# Mutating a helical minibinder against the DsbD N-terminal domain

The starting design is a 73-residue minibinder that lays two helices across the strands and loops of its target, a thiol:disulfide interchange protein DsbD N-terminal domain-containing protein from Okeania.

Target sequence: MNIQTNLNKAFSFSLVALSATSLSFATITPVKVAFARPAQVKFQALVSPRLINKGMNGRWNLQWKVNGWLYKGRLKMDGNLGTMVVNVTGPNGRRVDAEQRMNMHPERNGYTLQGNRPTYPGRNAINLDYQADSFHVELDDSGNWSMKNCSDDSGCIPVKVTQINSGLTHRY

Starting design: SRTEDELEISKRDEAEIRRLIRELEAEYARNSASGDADDQAEAAILAIYISRLRKDLRRTQQLIRRYKRELAQ

Backbone model:
Amino acid sequence: MNIQTNLNKAFSFSLVALSATSLSFATITPVKVAFARPAQVKFQALVSPRLINKGMNGRWNLQWKVNGWLYKGRLKMDGNLGTMVVNVTGPNGRRVDAEQRMNMHPERNGYTLQGNRPTYPGRNAINLDYQADSFHVELDDSGNWSMKNCSDDSGCIPVKVTQINSGLTHRY
Amino acid sequence: SRTEDELEISKRDEAEIRRLIRELEAEYARNSASGDADDQAEAAILAIYISRLRKDLRRTQQLIRRYKRELAQ
């Protein structure tokens, strides 16, 4: 048994079981999750994997909401690989933070940006209180990045995407 | 290479996730067999965590297959 399991159980289960009752109840409306429609295939033919890898390089602020929970992601991409730190604030002020490795790959309609193995930020310790994020990414008709956060059992939620200026604006 | 490094990391992640699932499943079995209401509540939380880890395991395995294909090209 590794130390992460014991620490997470002793800390997370005690507090999560007692105070997360409202969190679990707040997120328990999964009836709609089974019916996400397949993405349109035609759009995938228009987007080059090389262009997507270069077009998303850099740093991005992402923001989305799920049932009153506010997610703020700070994404750093280098080609098709990246890292995202997410700060989550609940409707009652509860906070959850996670860090994920991110991988971008093409699919039939656009691209998937997939998080893997969420940990506590700055630590190599699995964060059981966070479920890995999956984003659907497309270029819209105006040439802007369109992003949705999609779950296995729920539909997709629109994501506000803002590019952070490159480091050479340093700072003036 | 960068892909070789990512494949190695992903294989280590897979092993860690499998180990954690085994540990939580053992705790689940103990708590779900108890007649104590607190142990039953713990089992319900463990089931949620195990479900999340199994999804992460599937995604990690898909990533490993993708990297192996990239290296074979």

Helix 1 offers acidic side chains to the target's R101 and R117 and leans on its L81 and I126. Helix 2 runs from the target's L128 and D129 to its N103 and H105. All structures and outcomes here are computed, not measured in a laboratory.

Each variant is made from the best design so far, the incumbent, and compared with it.

## I to Y at position 17, R to L at position 66

The binder's I17 grazes target I126, while its R66 hydrogen-bonds to target H105. What do tyrosine and leucine do here?

Predicted affinity increases, and both mutations carry forward. The binder shifts, with Y17 resting on target I126 and hydrogen-bonding to the R117 backbone, and L66 lying against H105. Tyrosine's reach may help, but neither mutation can be credited separately.

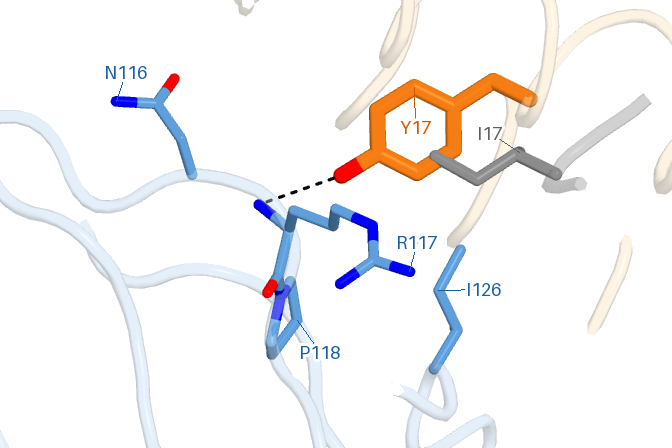
I to Y at position 17, with the old side chain gray, the new one orange, and target N116, R117, P118 and I126 blue. Each close-up shows one of several predicted models, with close polar atoms joined by dashes; the text counts only contacts that most of the models share.

## R to I at position 52

Can isoleucine replace the binder's R52, which hydrogen-bonds to the target's L128 backbone and to Q131?

The modelled interface deteriorates sharply, so the incumbent stays. I52 touches Q131 but makes neither bond. In this setting, the binder seems to depend on that polar attachment to the loop.

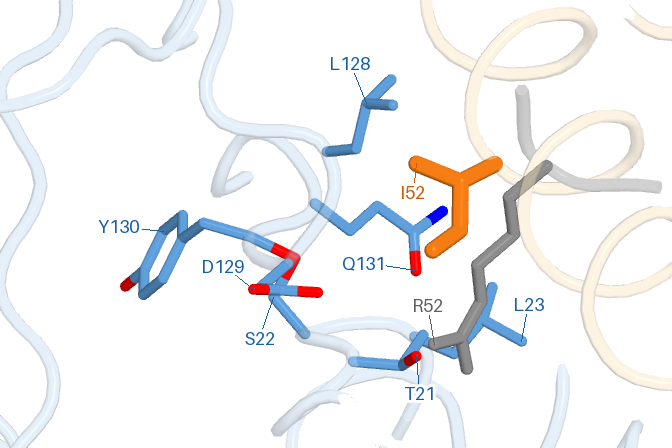
R to I at position 52, beside target L128, D129, Y130 and Q131.

## I to V at position 48

The binder's I48 only brushes target F13. Does a smaller side chain matter?

Predicted affinity is about the same, and the mutation is not kept. V48 has no lasting target contact, suggesting a peripheral position.

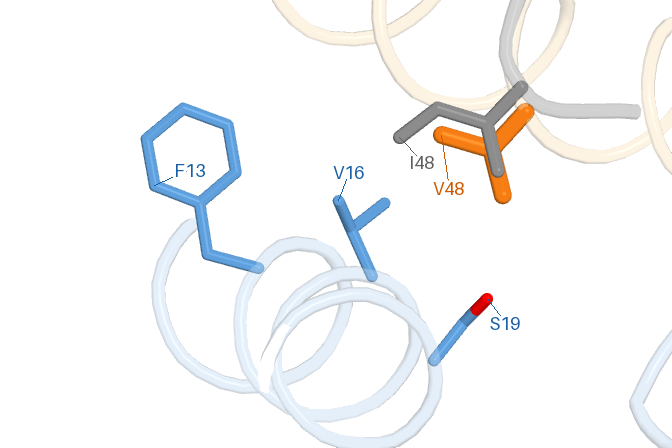
I to V at position 48, with target F13, V16 and S19.

## Y to R at position 49

The binder's Y49 lies against target L128 and hydrogen-bonds to D129. How does arginine compare?

The modelled interface improves, making this variant the incumbent. R49 keeps the L128 contact and forms a salt bridge with D129, which also pairs with binder R52 in the shifted pose. Arginine probably suits both neighbours, offering a hydrocarbon stem to the leucine and a positive tip to the aspartate.

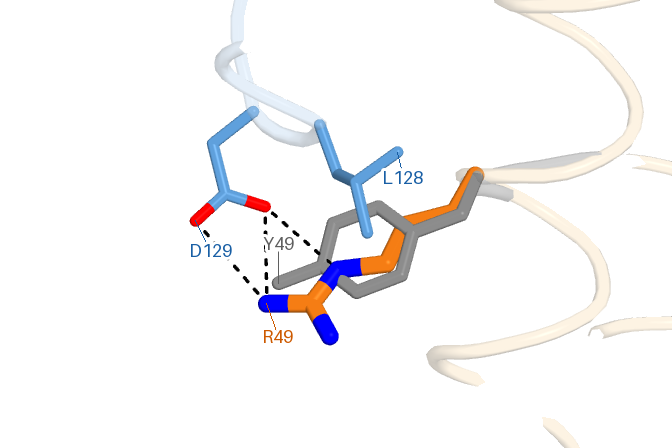
Y to R at position 49, near target L128 and D129, with the old binder overlaid on the new pose.

## E to R at position 6, R to H at 49, L to F at 53, R to F at 59

The binder's E6 touches target L81, its R49 and L53 share L128, and its R49 and R59 pair with target D129 and D152, respectively. What if all four change?

Predicted affinity decreases steeply, and the variant is dropped. It cannot be placed reliably on the target, so its contacts are unknown. Removing the arginines that face target aspartates is one plausible cause.

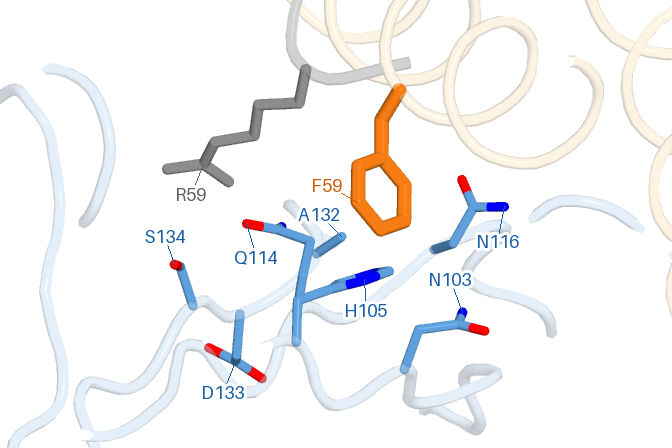
R to F at position 59, with target residues including Q114, N116 and A132.

## Y to K at position 17

What happens when lysine replaces the binder's Y17, which meets target I126 and bonds to the R117 backbone?

The modelled interface deteriorates, so tyrosine stays. K17 touches both residues but lacks the hydrogen bond. A flexible, positive side chain may be a poor neighbour for target R117.

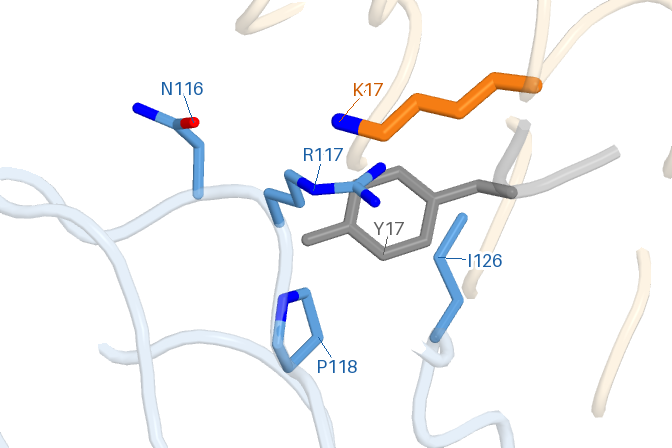
Y to K at position 17, beside target R117, P118 and I126.

## R to E at position 2

The binder's R2 touches target L81 and hydrogen-bonds to the D78 backbone. What does reversing its charge do?

Predicted affinity hardly moves, and the incumbent stands. E2 keeps the L81 contact without the bond, which suggests that the bond contributes little.

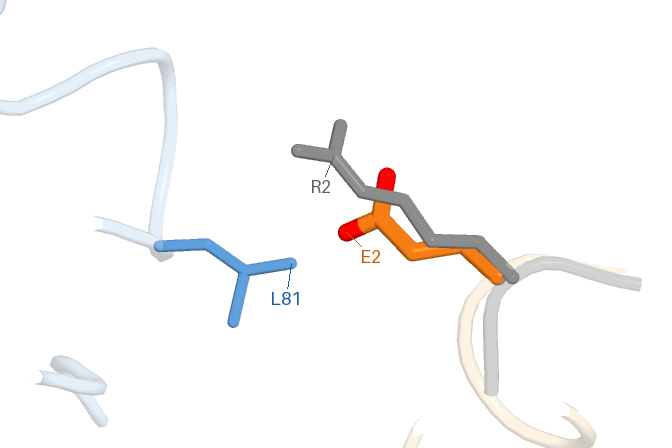
R to E at position 2, near target L81, with the old binder overlaid on the new pose.

## E to Q at position 25

Does the charge matter on the binder's E25, which has no regular partner on the target?

The modelled interface is essentially unchanged, and E25 stays. Glutamine finds no partner either, the likely reason for the indifference.

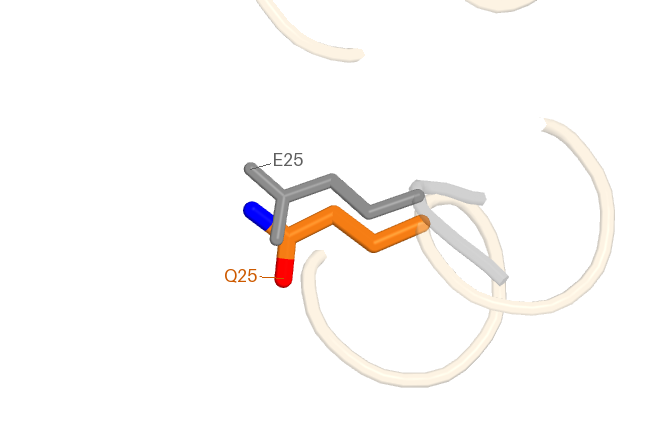
E to Q at position 25, with no target residue close enough to draw.

## L to H at position 20, L to I at position 53

The binder's L20 rests on target I126, and its L53 on L128. How do histidine and isoleucine fare?

Predicted affinity decreases, and both leucines remain. H20 reaches I126 and L128, and I53 still meets L128, but binder E16 and L24 slip off this patch. A polar ring or an earlier-branching side chain may fit the greasy surface less well.

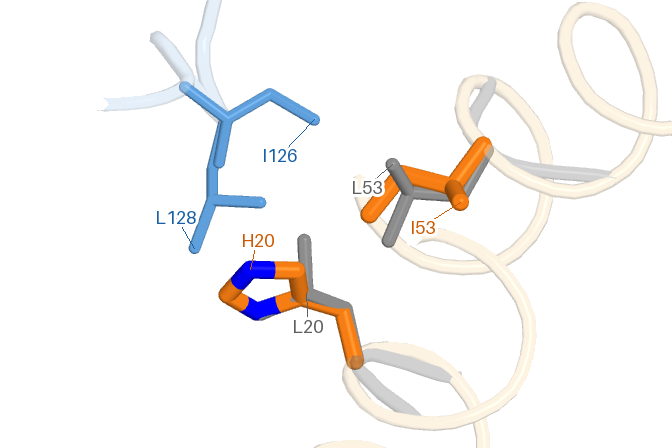
L to H at position 20 and L to I at 53, near target I126 and L128, with the old binder overlaid on the new pose.

## K to S at position 55, L to T at position 63

The binder's K55 touches target Q131 and pairs with D153, while its L63 skims N103 and N116. What do small polar residues change?

Predicted affinity holds level, and neither is adopted. S55 hydrogen-bonds to Q131, perhaps offsetting the lost salt bridge, and T63 is as loosely engaged as the leucine.

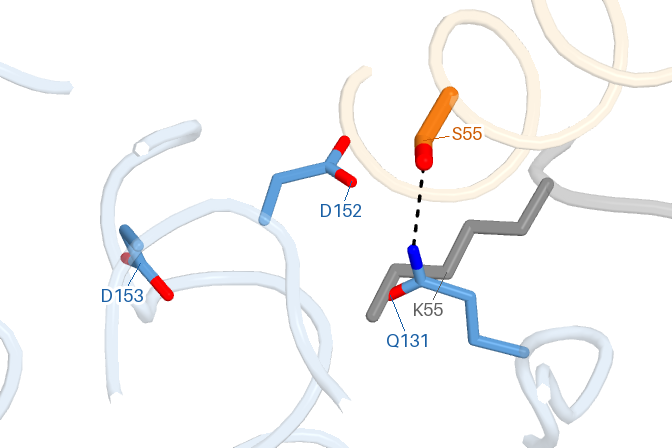
K to S at position 55, with target Q131, D152 and D153.

## L to E at position 24, L to F at 53, R to Y at 59, L to M at 66

The binder's L24 and L53 touch target L128, its R59 engages Q114, A132 and D152, and its L66 meets H105. How does this combination behave?

The modelled interface deteriorates, leaving the incumbent in place. F53 and M66 keep their partners, but E24 leaves L128, and Y59 bonds to H105 instead of D152 and A132. The salt bridges to target D129 also vanish. These losses may outweigh the new contacts elsewhere.

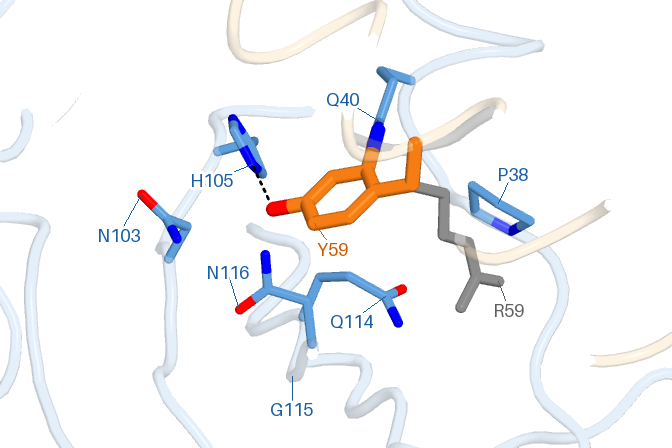
R to Y at position 59, near target H105, Q114 and N116, with the old binder overlaid on the new pose.

## E to P at position 6, L to T at position 20

The binder's E6 sits against target L81, and its L20 against I126. What follows from proline and threonine?

Predicted affinity decreases, and the pair is discarded. Both new residues barely reach the target, and binder D13 loses its salt bridge to target R117. Proline may disturb the helix, and threonine may be too short to cover I126.

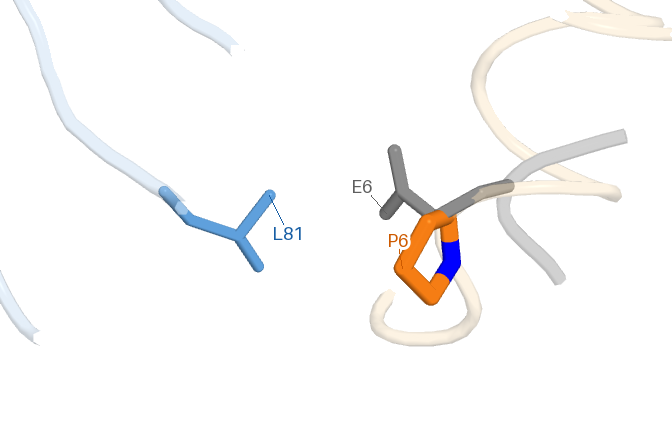
E to P at position 6, beside target L81.

## Y to E at position 17, R to H at position 52

The binder's Y17 and R52 bond to the target backbone at R117 and L128, and R52 also pairs with D129. Can glutamate and histidine take over?

The modelled interface deteriorates greatly, and the incumbent holds. E17 makes no stable contact, and H52 retains only Q131. Loosening both helices with little in return probably explains the drop.

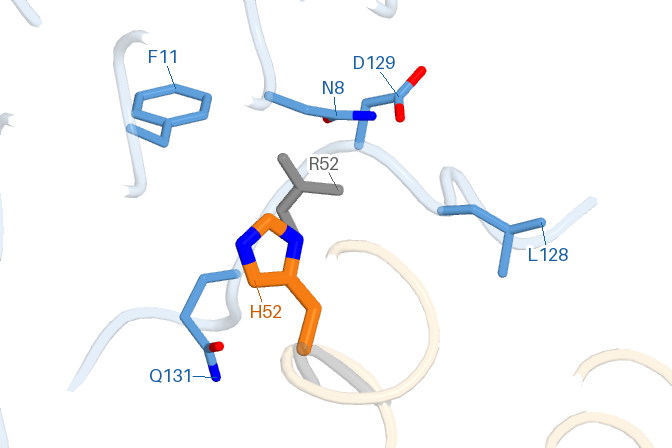
R to H at position 52, near target L128, D129 and Q131, with the old binder overlaid on the new pose.

## E to L at position 6, R to I at 52, D to N at 56, R to K at 58

The binder's E6 touches target L81, its R52 holds L128, D129 and Q131, its D56 bonds to Q131 and the A132 backbone, and its R58 grazes D152. What comes of changing them together?

Predicted affinity increases, and all four mutations enter the incumbent. L6 rests on L81, I52 lies along target D129, Y130 and Q131, and K58 forms a salt bridge with D152. N56 touches target P118 and hydrogen-bonds to the Y130 and A132 backbone. Binder Y17 loses its hydrogen bond but stays against R117 and I126.

Isoleucine at 52 is very costly in the earlier variant, so context evidently matters. Perhaps R49 and N56, whose amide can both donate and accept hydrogen bonds, now secure the loop. No variant isolates the source of this gain.

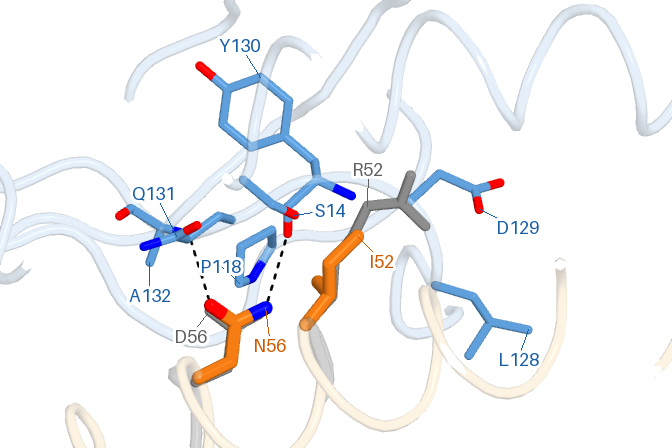
R to I at position 52 and D to N at 56, near target P118 and L128 through A132, with the old binder overlaid on the new pose.

## R to S at position 2

The binder's R2 now touches only target L81. Does its length count?

The modelled interface is about as good as before, and R2 stays. S2 falls out of contact, again suggesting that this position adds little.

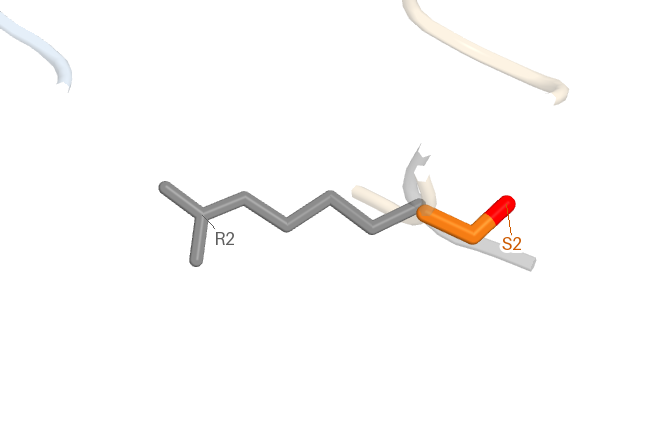
R to S at position 2, with the old binder overlaid on the new pose and no target residue close enough to draw.

## L to E at position 6, Y to I at 17, R to Y at 49, N to D at 56

The binder's L6 meets target L81, its Y17 meets R117 and I126, its R49 holds L128 and D129, and its N56 engages P118, Y130 and A132. What if all four revert to their starting residues?

Predicted affinity decreases drastically, and the incumbent remains. No dependable binding pose emerges, so contacts cannot explain the result. It does fit the idea that I52 needs support from its neighbours.

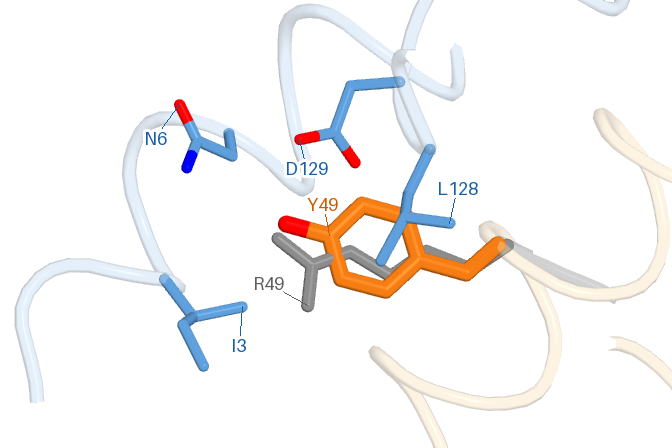
R to Y at position 49, near target L128 and D129, with the variant overlaid on the earlier design's pose.

## R to F at position 49, L to V at position 66

The binder's R49 touches target L128 and pairs with D129, while its L66 leans on H105. How do phenylalanine and valine serve?

The modelled interface deteriorates, and neither is kept. F49 and V66 still reach L128 and H105, but the salt bridge is gone. That loss is the likelier cause, given arginine's advantage over tyrosine, though valine may contribute.

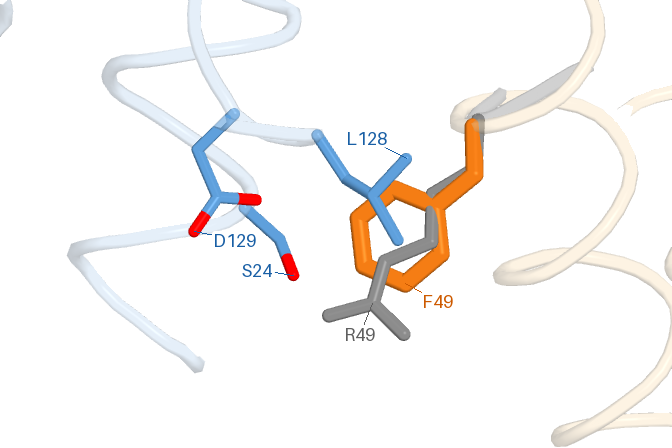
R to F at position 49, near target L128 and D129, with the old binder overlaid on the new pose.

## A to V at position 15, I to V at position 48

Neither A15 nor I48 of the binder consistently touches the target. Does valine at both make a difference?

Predicted affinity is much the same, and the incumbent stays. V15 remains out of contact, while V48 meets target N2 to no evident benefit.

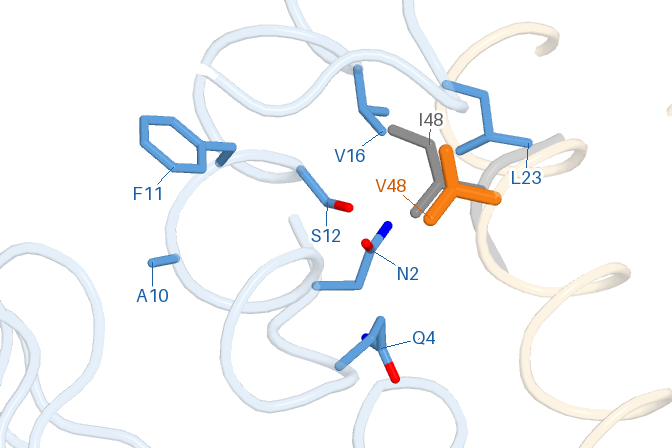
I to V at position 48, with target residues including N2, Q4 and F11.

## The final design and what the target wants

The best design carries E to L at position 6, I to Y at 17, Y to R at 49, R to I at 52, D to N at 56, R to K at 58 and R to L at 66. Its interface is confidently modelled, and its predicted affinity is far above the starting design's.

Final design: SRTEDLLEISKRDEAEYRRLIRELEAEYARNSASGDADDQAEAAILAIRISILRKNLKRTQQLIRLYKRELAQ

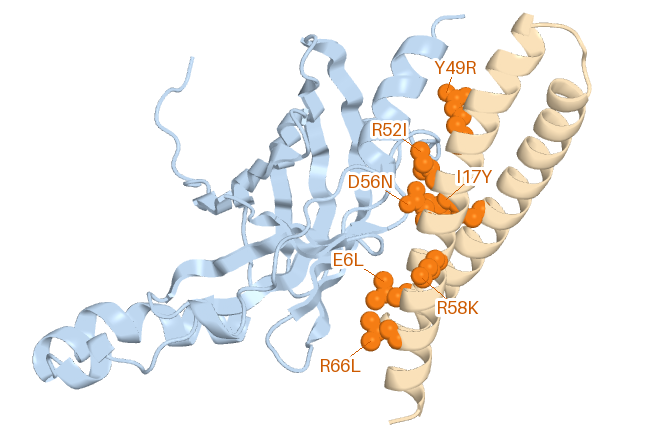
The final complex, with the target pale blue, the binder pale orange and the side chains that differ from the start as orange spheres.

The predictions favor a binder that grips the target's loop from I126 to A132. The clearest preferences are arginine at binder position 49, spanning L128 and D129, and tyrosine at 17, against R117 and I126. Leucines at 20 and 53 cover the same greasy patch, though they are only tested alongside other mutations. Isoleucine at 52 is favored only in a design that also has R49, L6, N56 and K58, with the asparagine bonding to the loop's backbone.

Around this core, the favored design matches charges: its D13 and E16 face the target's R101 and R117 patch, and its K55, K58 and R59 face D152 and D153, although 55 tolerates serine. Its leucines at 6 and 66 cover target L81 and H105. Binder positions 2, 15, 25, 48 and 63 accept the changes tried.

The predictions argue against charged residues at 17, aromatics at 49, and removing arginine from 52 without other support for the loop. Combined mutations also cast doubt on polar residues at 20, proline at 6, and aromatics at 53 and 59.